Biochemist: The target is the ribonuclease P protein component from the Patescibacteria group: MIPKDKRLISKKDFSRVFSKGRIFHGRGLSAKICRNSLEFSRFGLVISTKVSKKAVLRNKARRRLRSIVGRLLPSIKGNQDVAILARKEVLDMTFEQIETSTIHLLEKVGLLKSGDQP

The starting nanobody is: QVQLQESGGGLVQAGGSLRLSCAASGYDFGLLLMGWYRQAPGKEREFVAAIRVSGRTNYADSVKGRFTISRDNAKNTVYLQMNSLKPEDTAVYYCAARINPLRPETYWGQGTQVTVSS

The predicted pose of the binder on its target:
Amino acid sequence: MIPKDKRLISKKDFSRVFSKGRIFHGRGLSAKICRNSLEFSRFGLVISTKVSKKAVLRNKARRRLRSIVGRLLPSIKGNQDVAILARKEVLDMTFEQIETSTIHLLEKVGLLKSGDQP
Amino acid sequence: QVQLQESGGGLVQAGGSLRLSCAASGYDFGLLLMGWYRQAPGKEREFVAAIRVSGRTNYADSVKGRFTISRDNAKNTVYLQMNSLKPEDTAVYYCAARINPLRPETYWGQGTQVTVSS
Repeated sequence: MIPKDKRLISKKDFSRVFSKGRIFHGRGLSAKICRNSLEFSRFGLVISTKVSKKAVLRNKARRRLRSIVGRLLPSIKGNQDVAILARKEVLDMTFEQIETSTIHLLEKVGLLKSGDQP
Repeated sequence: QVQLQESGGGLVQAGGSLRLSCAASGYDFGLLLMGWYRQAPGKEREFVAAIRVSGRTNYADSVKGRFTISRDNAKNTVYLQMNSLKPEDTAVYYCAARINPLRPETYWGQGTQVTVSS
């Protein structure tokens, strides 16, 4: 899970990310990213009714993304506010596919720490 | 499962150049962290170079400035351009791949011999 202090929560912070953030696209997911003044990065997960009108499906997708991002935190650089936006496609993806797409997206953004070796 | 096939090894004189190739299959190549390792007789396998999904690279200190890793996602292939070769570069070179930092399994090729003569 994502610790409370690493969650993007306030309306002001979301508004800043959506208005000033750069957008990056991946499979089933997009990210809007904007620099913050903190030592760490914060994450907001956006799963609107456009993804599904069924709250149980939206909550399942949110839980999967929260788990994936939470496990990735040790590998993530600081100083960024990130809104991850799910699209309807995410409901048809396996957990592994969502995990891989999340990692690819964060790599594209430049948020993953350098020095990673196979 | 990821399958890796190296090619391009051989015998070369000191100061010469050689280009290794590694074709990957069995997974979406655009999502793989790719790298090269080498193992000289009687020594442990050592890291040479890696290229991230984003295109970012990192190198072992012993090869910086002489070796260049690159990838061609359209051909599902990673390359290692080796310039200014030294006898100390003599080793079996292994292509390596990893899906993401949360799935630590490394996939290996069979290796290709590089021999640098004086």

Structural biologist: Every structure and binding outcome here comes from computation, with nothing measured at the bench.

Biochemist: The first step is p.Val53Ile in CDR2, numbering straight along each chain. What does the valine touch?

Structural biologist: That is unknown, because the starting nanobody cannot be placed reliably on the target. The substitution is predicted to be neutral. The larger side chain leaves the placement just as uncertain, and the starting design remains the baseline.

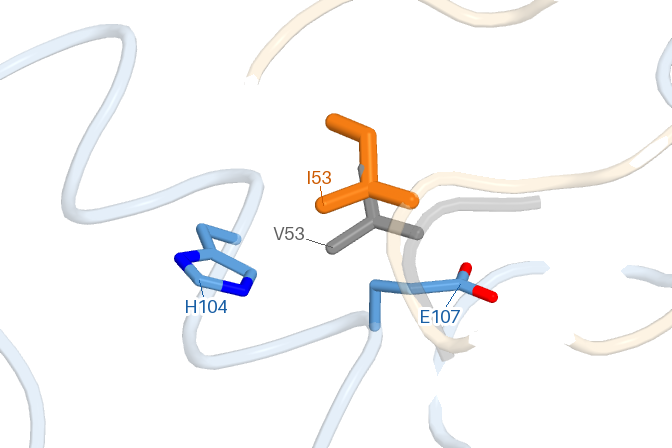
Close-up of p.Val53Ile, with the old side chain in gray, the new one in orange and target His104 and Glu107 in blue. Here and below, any dashes link polar atoms that lie close in one sampled model; the discussion ignores those that don't recur across predictions.

Biochemist: What about p.Leu102Phe, in CDR3?

Structural biologist: The leucine has no dependable contacts yet either. Predicted affinity decreases. The variant also lacks a trustworthy position, so no contact explains the loss.

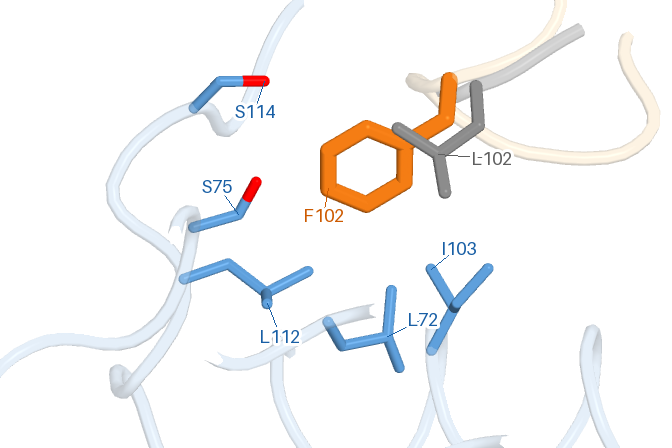
p.Leu102Phe with target Ser75, Ile103 and Leu112, the old binder overlaid on the new pose.

Biochemist: And p.Arg98Lys, in the same loop?

Structural biologist: The arginine's partners are unresolved. This is predicted to be harmless, though without benefit. Lysine preserves a long, positively charged side chain, and the binding mode stays undefined.

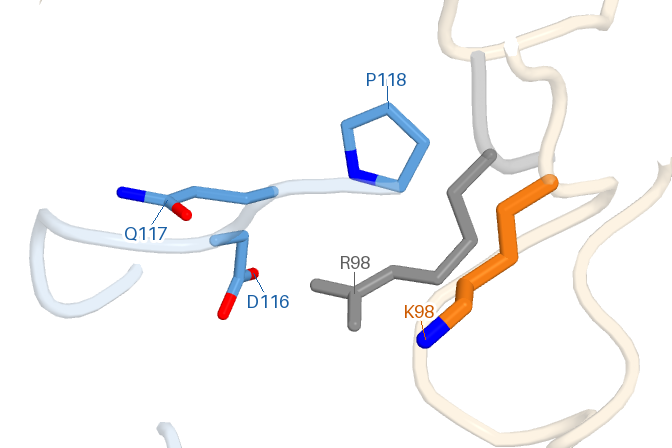
p.Arg98Lys with target Asp116, Gln117 and Pro118.

Biochemist: How does p.Ser54Gly fare in CDR2?

Structural biologist: We cannot say what the serine touches. Predicted affinity holds steady without its side chain, and no clear arrangement emerges.

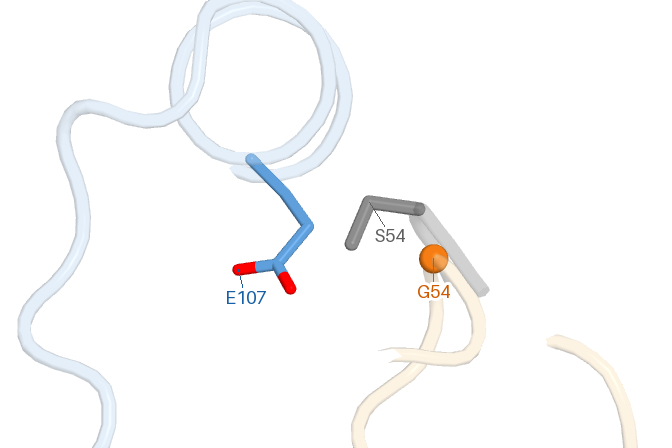
p.Ser54Gly beside target Glu107.

Biochemist: Then p.Ser54Thr, which adds a methyl group?

Structural biologist: From the same unplaced serine, the change is predicted to be neutral. Threonine does hydrogen-bond to target Glu107 and rest against it, but that is apparently insufficient, so the baseline keeps serine.

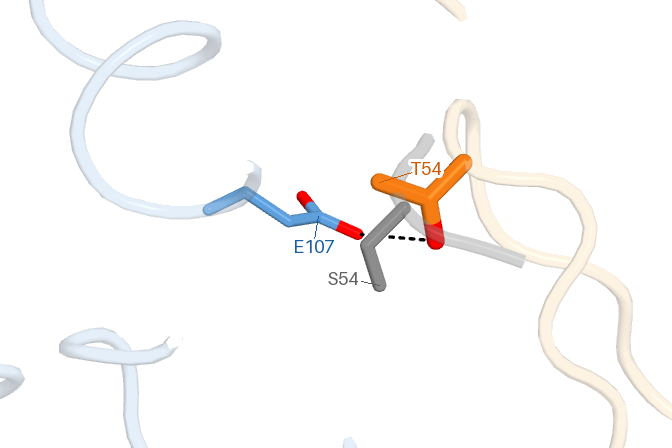
p.Ser54Thr beside target Glu107.

Biochemist: What does p.Ser54Leu do?

Structural biologist: With the serine's contacts still unknown, this variant is predicted to bind about as well. It finds no settled position, suggesting that hydrophobic bulk alone is not enough here.

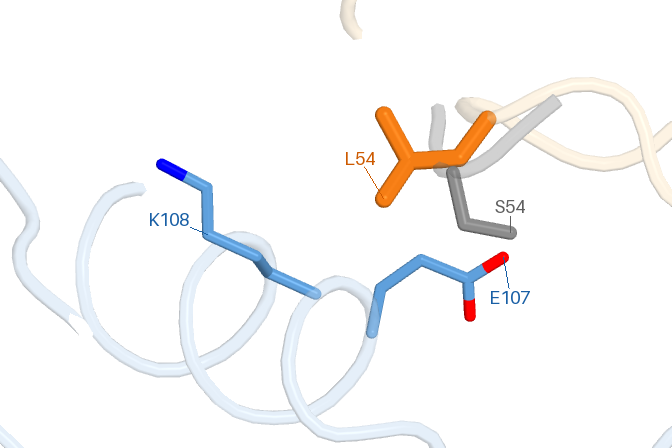
p.Ser54Leu with target Glu107 and Lys108.

Biochemist: And an aromatic ring there, p.Ser54Tyr?

Structural biologist: Again replacing a serine with no assignable partner, the substitution is predicted to be beneficial, and it becomes the baseline. The nanobody now has a defined position, with Tyr54 lying against target Lys108. A broad ring can cover the hydrocarbon stretch of a lysine and interact favorably with its charge, which may be what the other side chains lack.

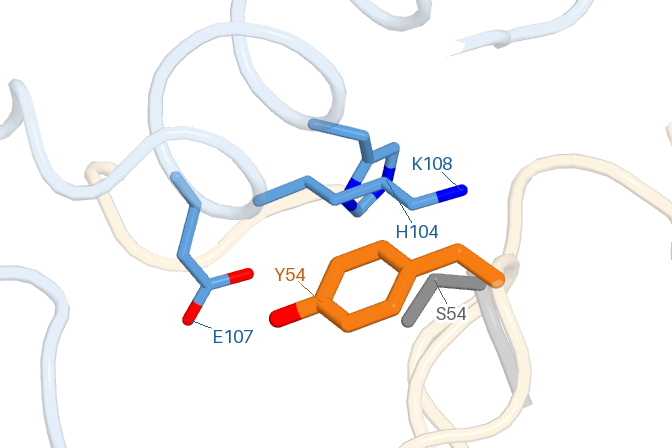
p.Ser54Tyr with target His104, Glu107 and Lys108, the old binder overlaid on the new pose.

Biochemist: With Tyr54 in place, what happens with p.Leu102Ile?

Structural biologist: Binder Leu102 nestles against target Ile103 and Leu112. The variant is predicted to bind worse, and its placement becomes unreliable. Isoleucine is the same size but branches nearer the backbone. Given the earlier phenylalanine result, this hydrophobic patch probably selects for leucine's shape.

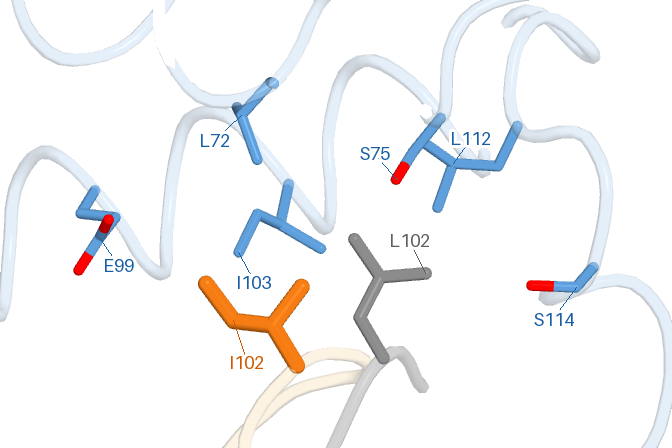
p.Leu102Ile with target Ser75, Ile103 and Leu112, the variant overlaid on the earlier pose.

Biochemist: And its neighbor in CDR3, with p.Arg103Val?

Structural biologist: Binder Arg103 only grazes target Glu96. The swap is predicted to be harmless. Valine makes no consistent contact, so the arginine seems to contribute little in this baseline, although it stays.

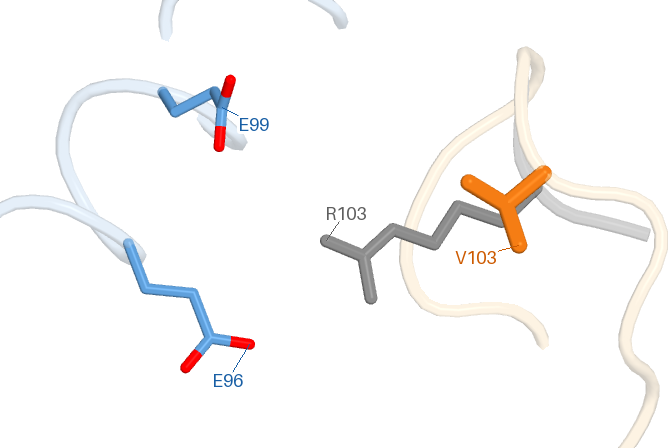
p.Arg103Val with target Glu96 and Glu99.

Biochemist: What follows from p.Tyr54Lys?

Structural biologist: The tyrosine leans on target Lys108. Replacing it is predicted to be deleterious, and the complex is no longer well defined. Losing the ring is a likely cause, and a positive charge near Lys108 could add to the cost.

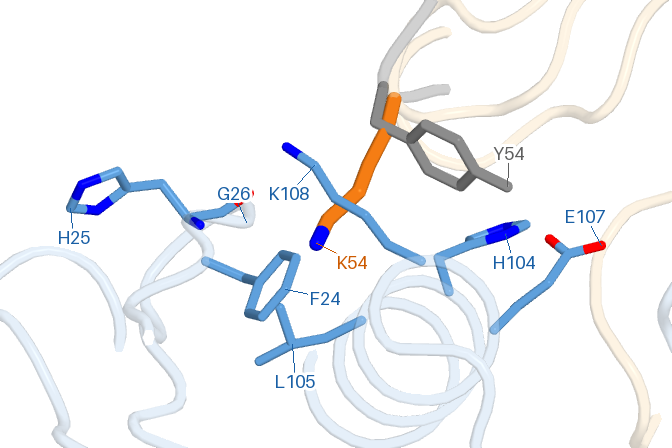
p.Tyr54Lys with target His104, Glu107 and Lys108, the variant overlaid on the earlier pose.

Biochemist: How about p.Arg98Asn?

Structural biologist: Binder Arg98 just brushes Pro118, at the end of the target chain. Predicted affinity decreases, and the nanobody's position turns uncertain. So faint a contact hardly explains that, though asparagine may be too short to fill the space.

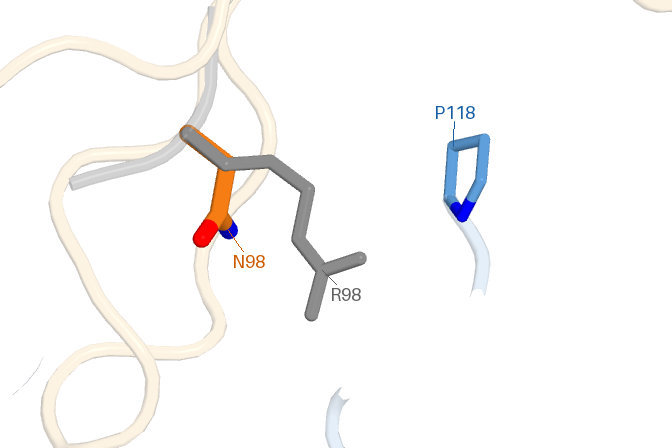
p.Arg98Asn beside target Pro118, the variant overlaid on the earlier pose.

Biochemist: And p.Asn100Arg, further along CDR3?

Structural biologist: Binder Asn100 sits against Ile103 on a target helix. The substitution is predicted to be harmful, leaving no dependable placement. A long, charged side chain plausibly fits poorly where a compact one meets a hydrophobic surface.

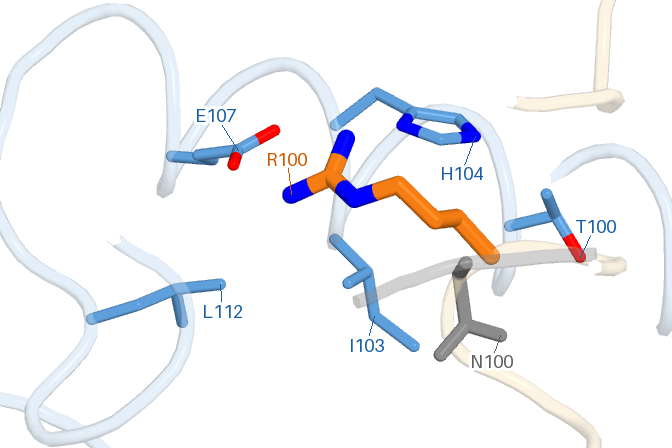
p.Asn100Arg with target Thr100, Ile103 and His104, the variant overlaid on the earlier pose.

Biochemist: What does p.Arg98Trp give?

Structural biologist: The arginine has only its glancing contact with target Pro118. Predicted affinity increases greatly, and this becomes the baseline. Trp98 packs against target Gln117 and Pro118 and hydrogen-bonds to Gln117. Elsewhere, binder Arg52 gains hydrogen bonds to the backbone of both residues, and binder Tyr54 gains one to target Glu107. Tryptophan offers a flat face suited to proline, plus an NH donor. It probably steadies the target's tail so that other residues can engage it.

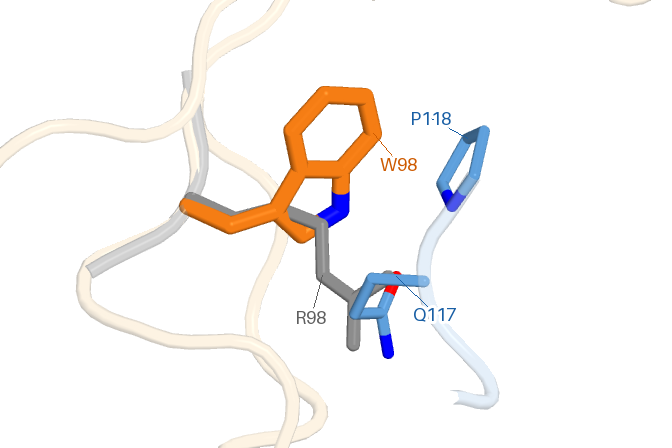
p.Arg98Trp with target Gln117 and Pro118.

Biochemist: On that baseline, what about p.Tyr54Glu?

Structural biologist: Tyr54 now both hydrogen-bonds to target Glu107 and packs on Lys108. The variant is predicted to bind far worse. Glutamate still touches Lys108, but the hydrogen bond is gone, and binder Arg52 stops packing on Glu107. Besides lacking the ring, it likely repels Glu107, outweighing any attraction to the lysine.

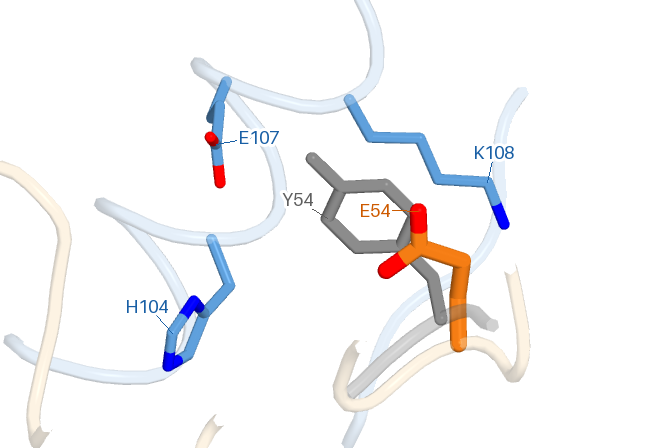
p.Tyr54Glu with target His104, Glu107 and Lys108.

Biochemist: And the uncharged p.Tyr54Asn?

Structural biologist: It replaces the same tyrosine spanning target Glu107 and Lys108, and is predicted to be strongly deleterious. The nanobody can no longer be positioned with confidence. Since asparagine carries no charge, repulsion cannot be the whole story at this site. Tyrosine's reach and ring seem to matter in themselves.

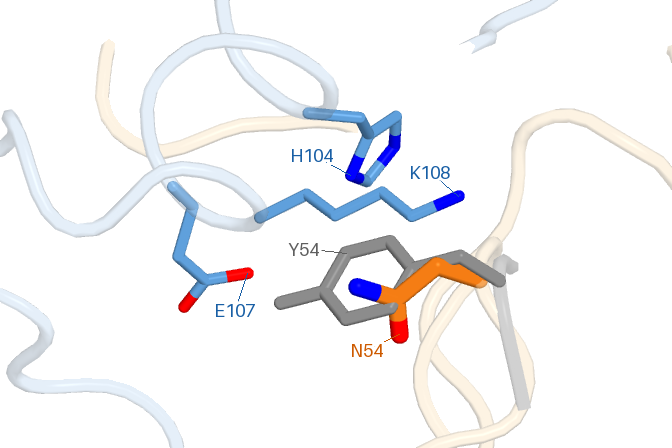
p.Tyr54Asn with target His104, Glu107 and Lys108, the variant overlaid on the earlier pose.

Biochemist: How does p.Asn100Thr turn out?

Structural biologist: Binder Asn100 still rests on target Ile103. The change is predicted to be neutral. Threonine keeps that contact and also touches the target's Thr100. Binder Pro101 gains a backbone hydrogen bond with target Asp116, while binder Arg52 loses its bond to the Gln117 backbone. These shifts may cancel, and another compact side chain seems to fit. The baseline retains asparagine.

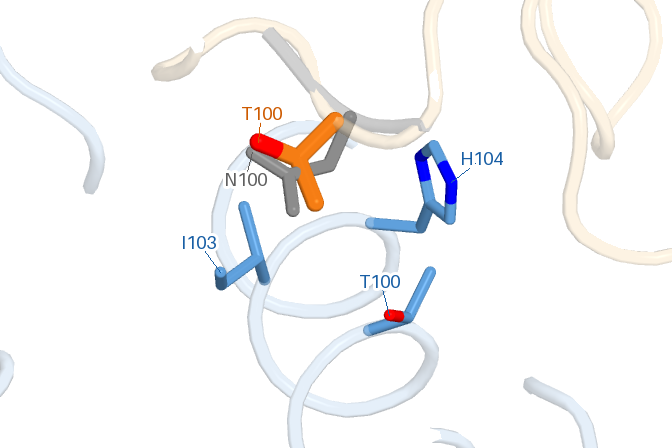
p.Asn100Thr with target Thr100, Ile103 and His104.

Biochemist: Over in CDR1, what about p.Leu33Ile?

Structural biologist: Binder Leu33 contacts target Gln117. This substitution is predicted to be helpful and joins the baseline. Ile33 packs on target His104 instead, while Ala50 of the binder loses touch with target Pro118. The different branching may seat it better against the helix, though the contacts alone do not show why the trade pays.

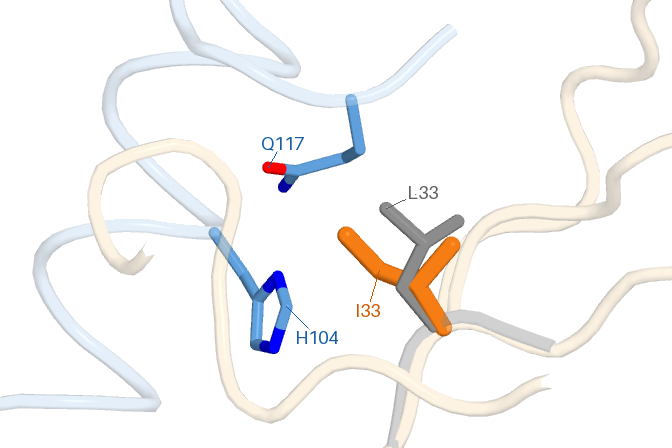
p.Leu33Ile with target His104 and Gln117.

Biochemist: And p.Pro101Leu, in CDR3?

Structural biologist: Binder Pro101 packs on target Ile103, Glu107 and Leu112, and its backbone hydrogen-bonds to Gln117. With leucine, the design is predicted to bind worse. The Ile103 and Leu112 contacts survive, but the other two disappear. Binder Leu102 shifts from target Ser75 and Leu112 to Leu72 and Glu99, and binder Asn100 gains a hydrogen bond to target Thr100. Proline's rigidity probably holds the loop in a more favorable shape, so it stays.

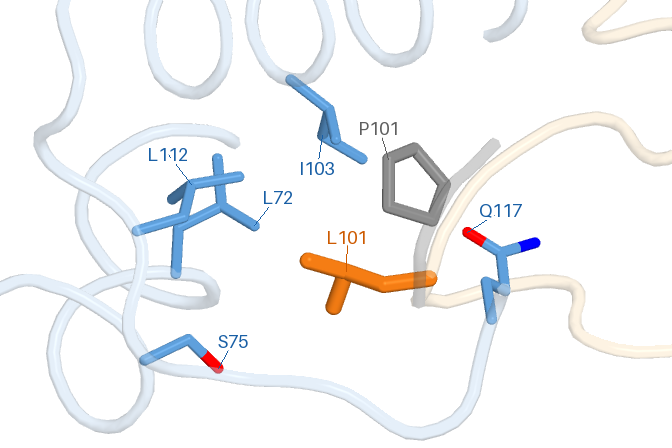
p.Pro101Leu with target Ile103, Leu112 and Gln117, the old binder overlaid on the new pose.

Biochemist: Which design comes out best overall?

Structural biologist: The one carrying p.Leu33Ile/p.Ser54Tyr/p.Arg98Trp. It is predicted to bind far better than the start, with a confidently modelled interface. Its sequence is: QVQLQESGGGLVQAGGSLRLSCAASGYDFGLLIMGWYRQAPGKEREFVAAIRVYGRTNYADSVKGRFTISRDNAKNTVYLQMNSLKPEDTAVYYCAAWINPLRPETYWGQGTQVTVSS

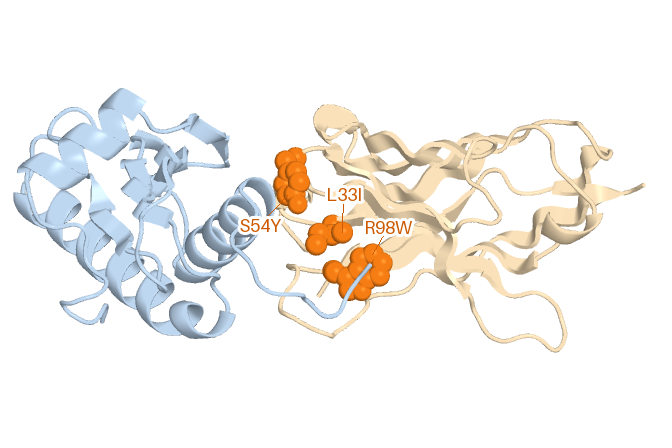
The whole final complex, with the target in pale blue, the binder in pale orange and side chains that differ from the start as orange spheres.

Biochemist: So what does this target want from a binder?

Structural biologist: The predictions favor gripping both the helix from target Glu96 to Lys108 and the tail at Gln117 and Pro118. Aromatic residues suit two key binder positions: tyrosine at 54, spanning target Glu107 and Lys108, and tryptophan at 98, against the tail. Isoleucine is preferred to leucine at binder position 33, by target His104. The hydrophobic patch at target Ile103 and Leu112 favors a CDR3 with compact asparagine or threonine at 100, proline at 101 and leucine at 102.

In the final model, binder Arg52 and Arg56 form salt bridges with target Glu107, binder Asp28 with target Arg27, and binder Arg103 with target Glu96. Binder Tyr27 and Leu31 add contacts along the helix. Of these supporting residues only Arg103 is varied, with little predicted effect on an earlier baseline, so their individual importance is uncertain.

In the binder, the predictions argue against trading Tyr54 for a charged or short polar residue, and against asparagine at 98, arginine at 100, leucine at 101, and isoleucine or phenylalanine at 102.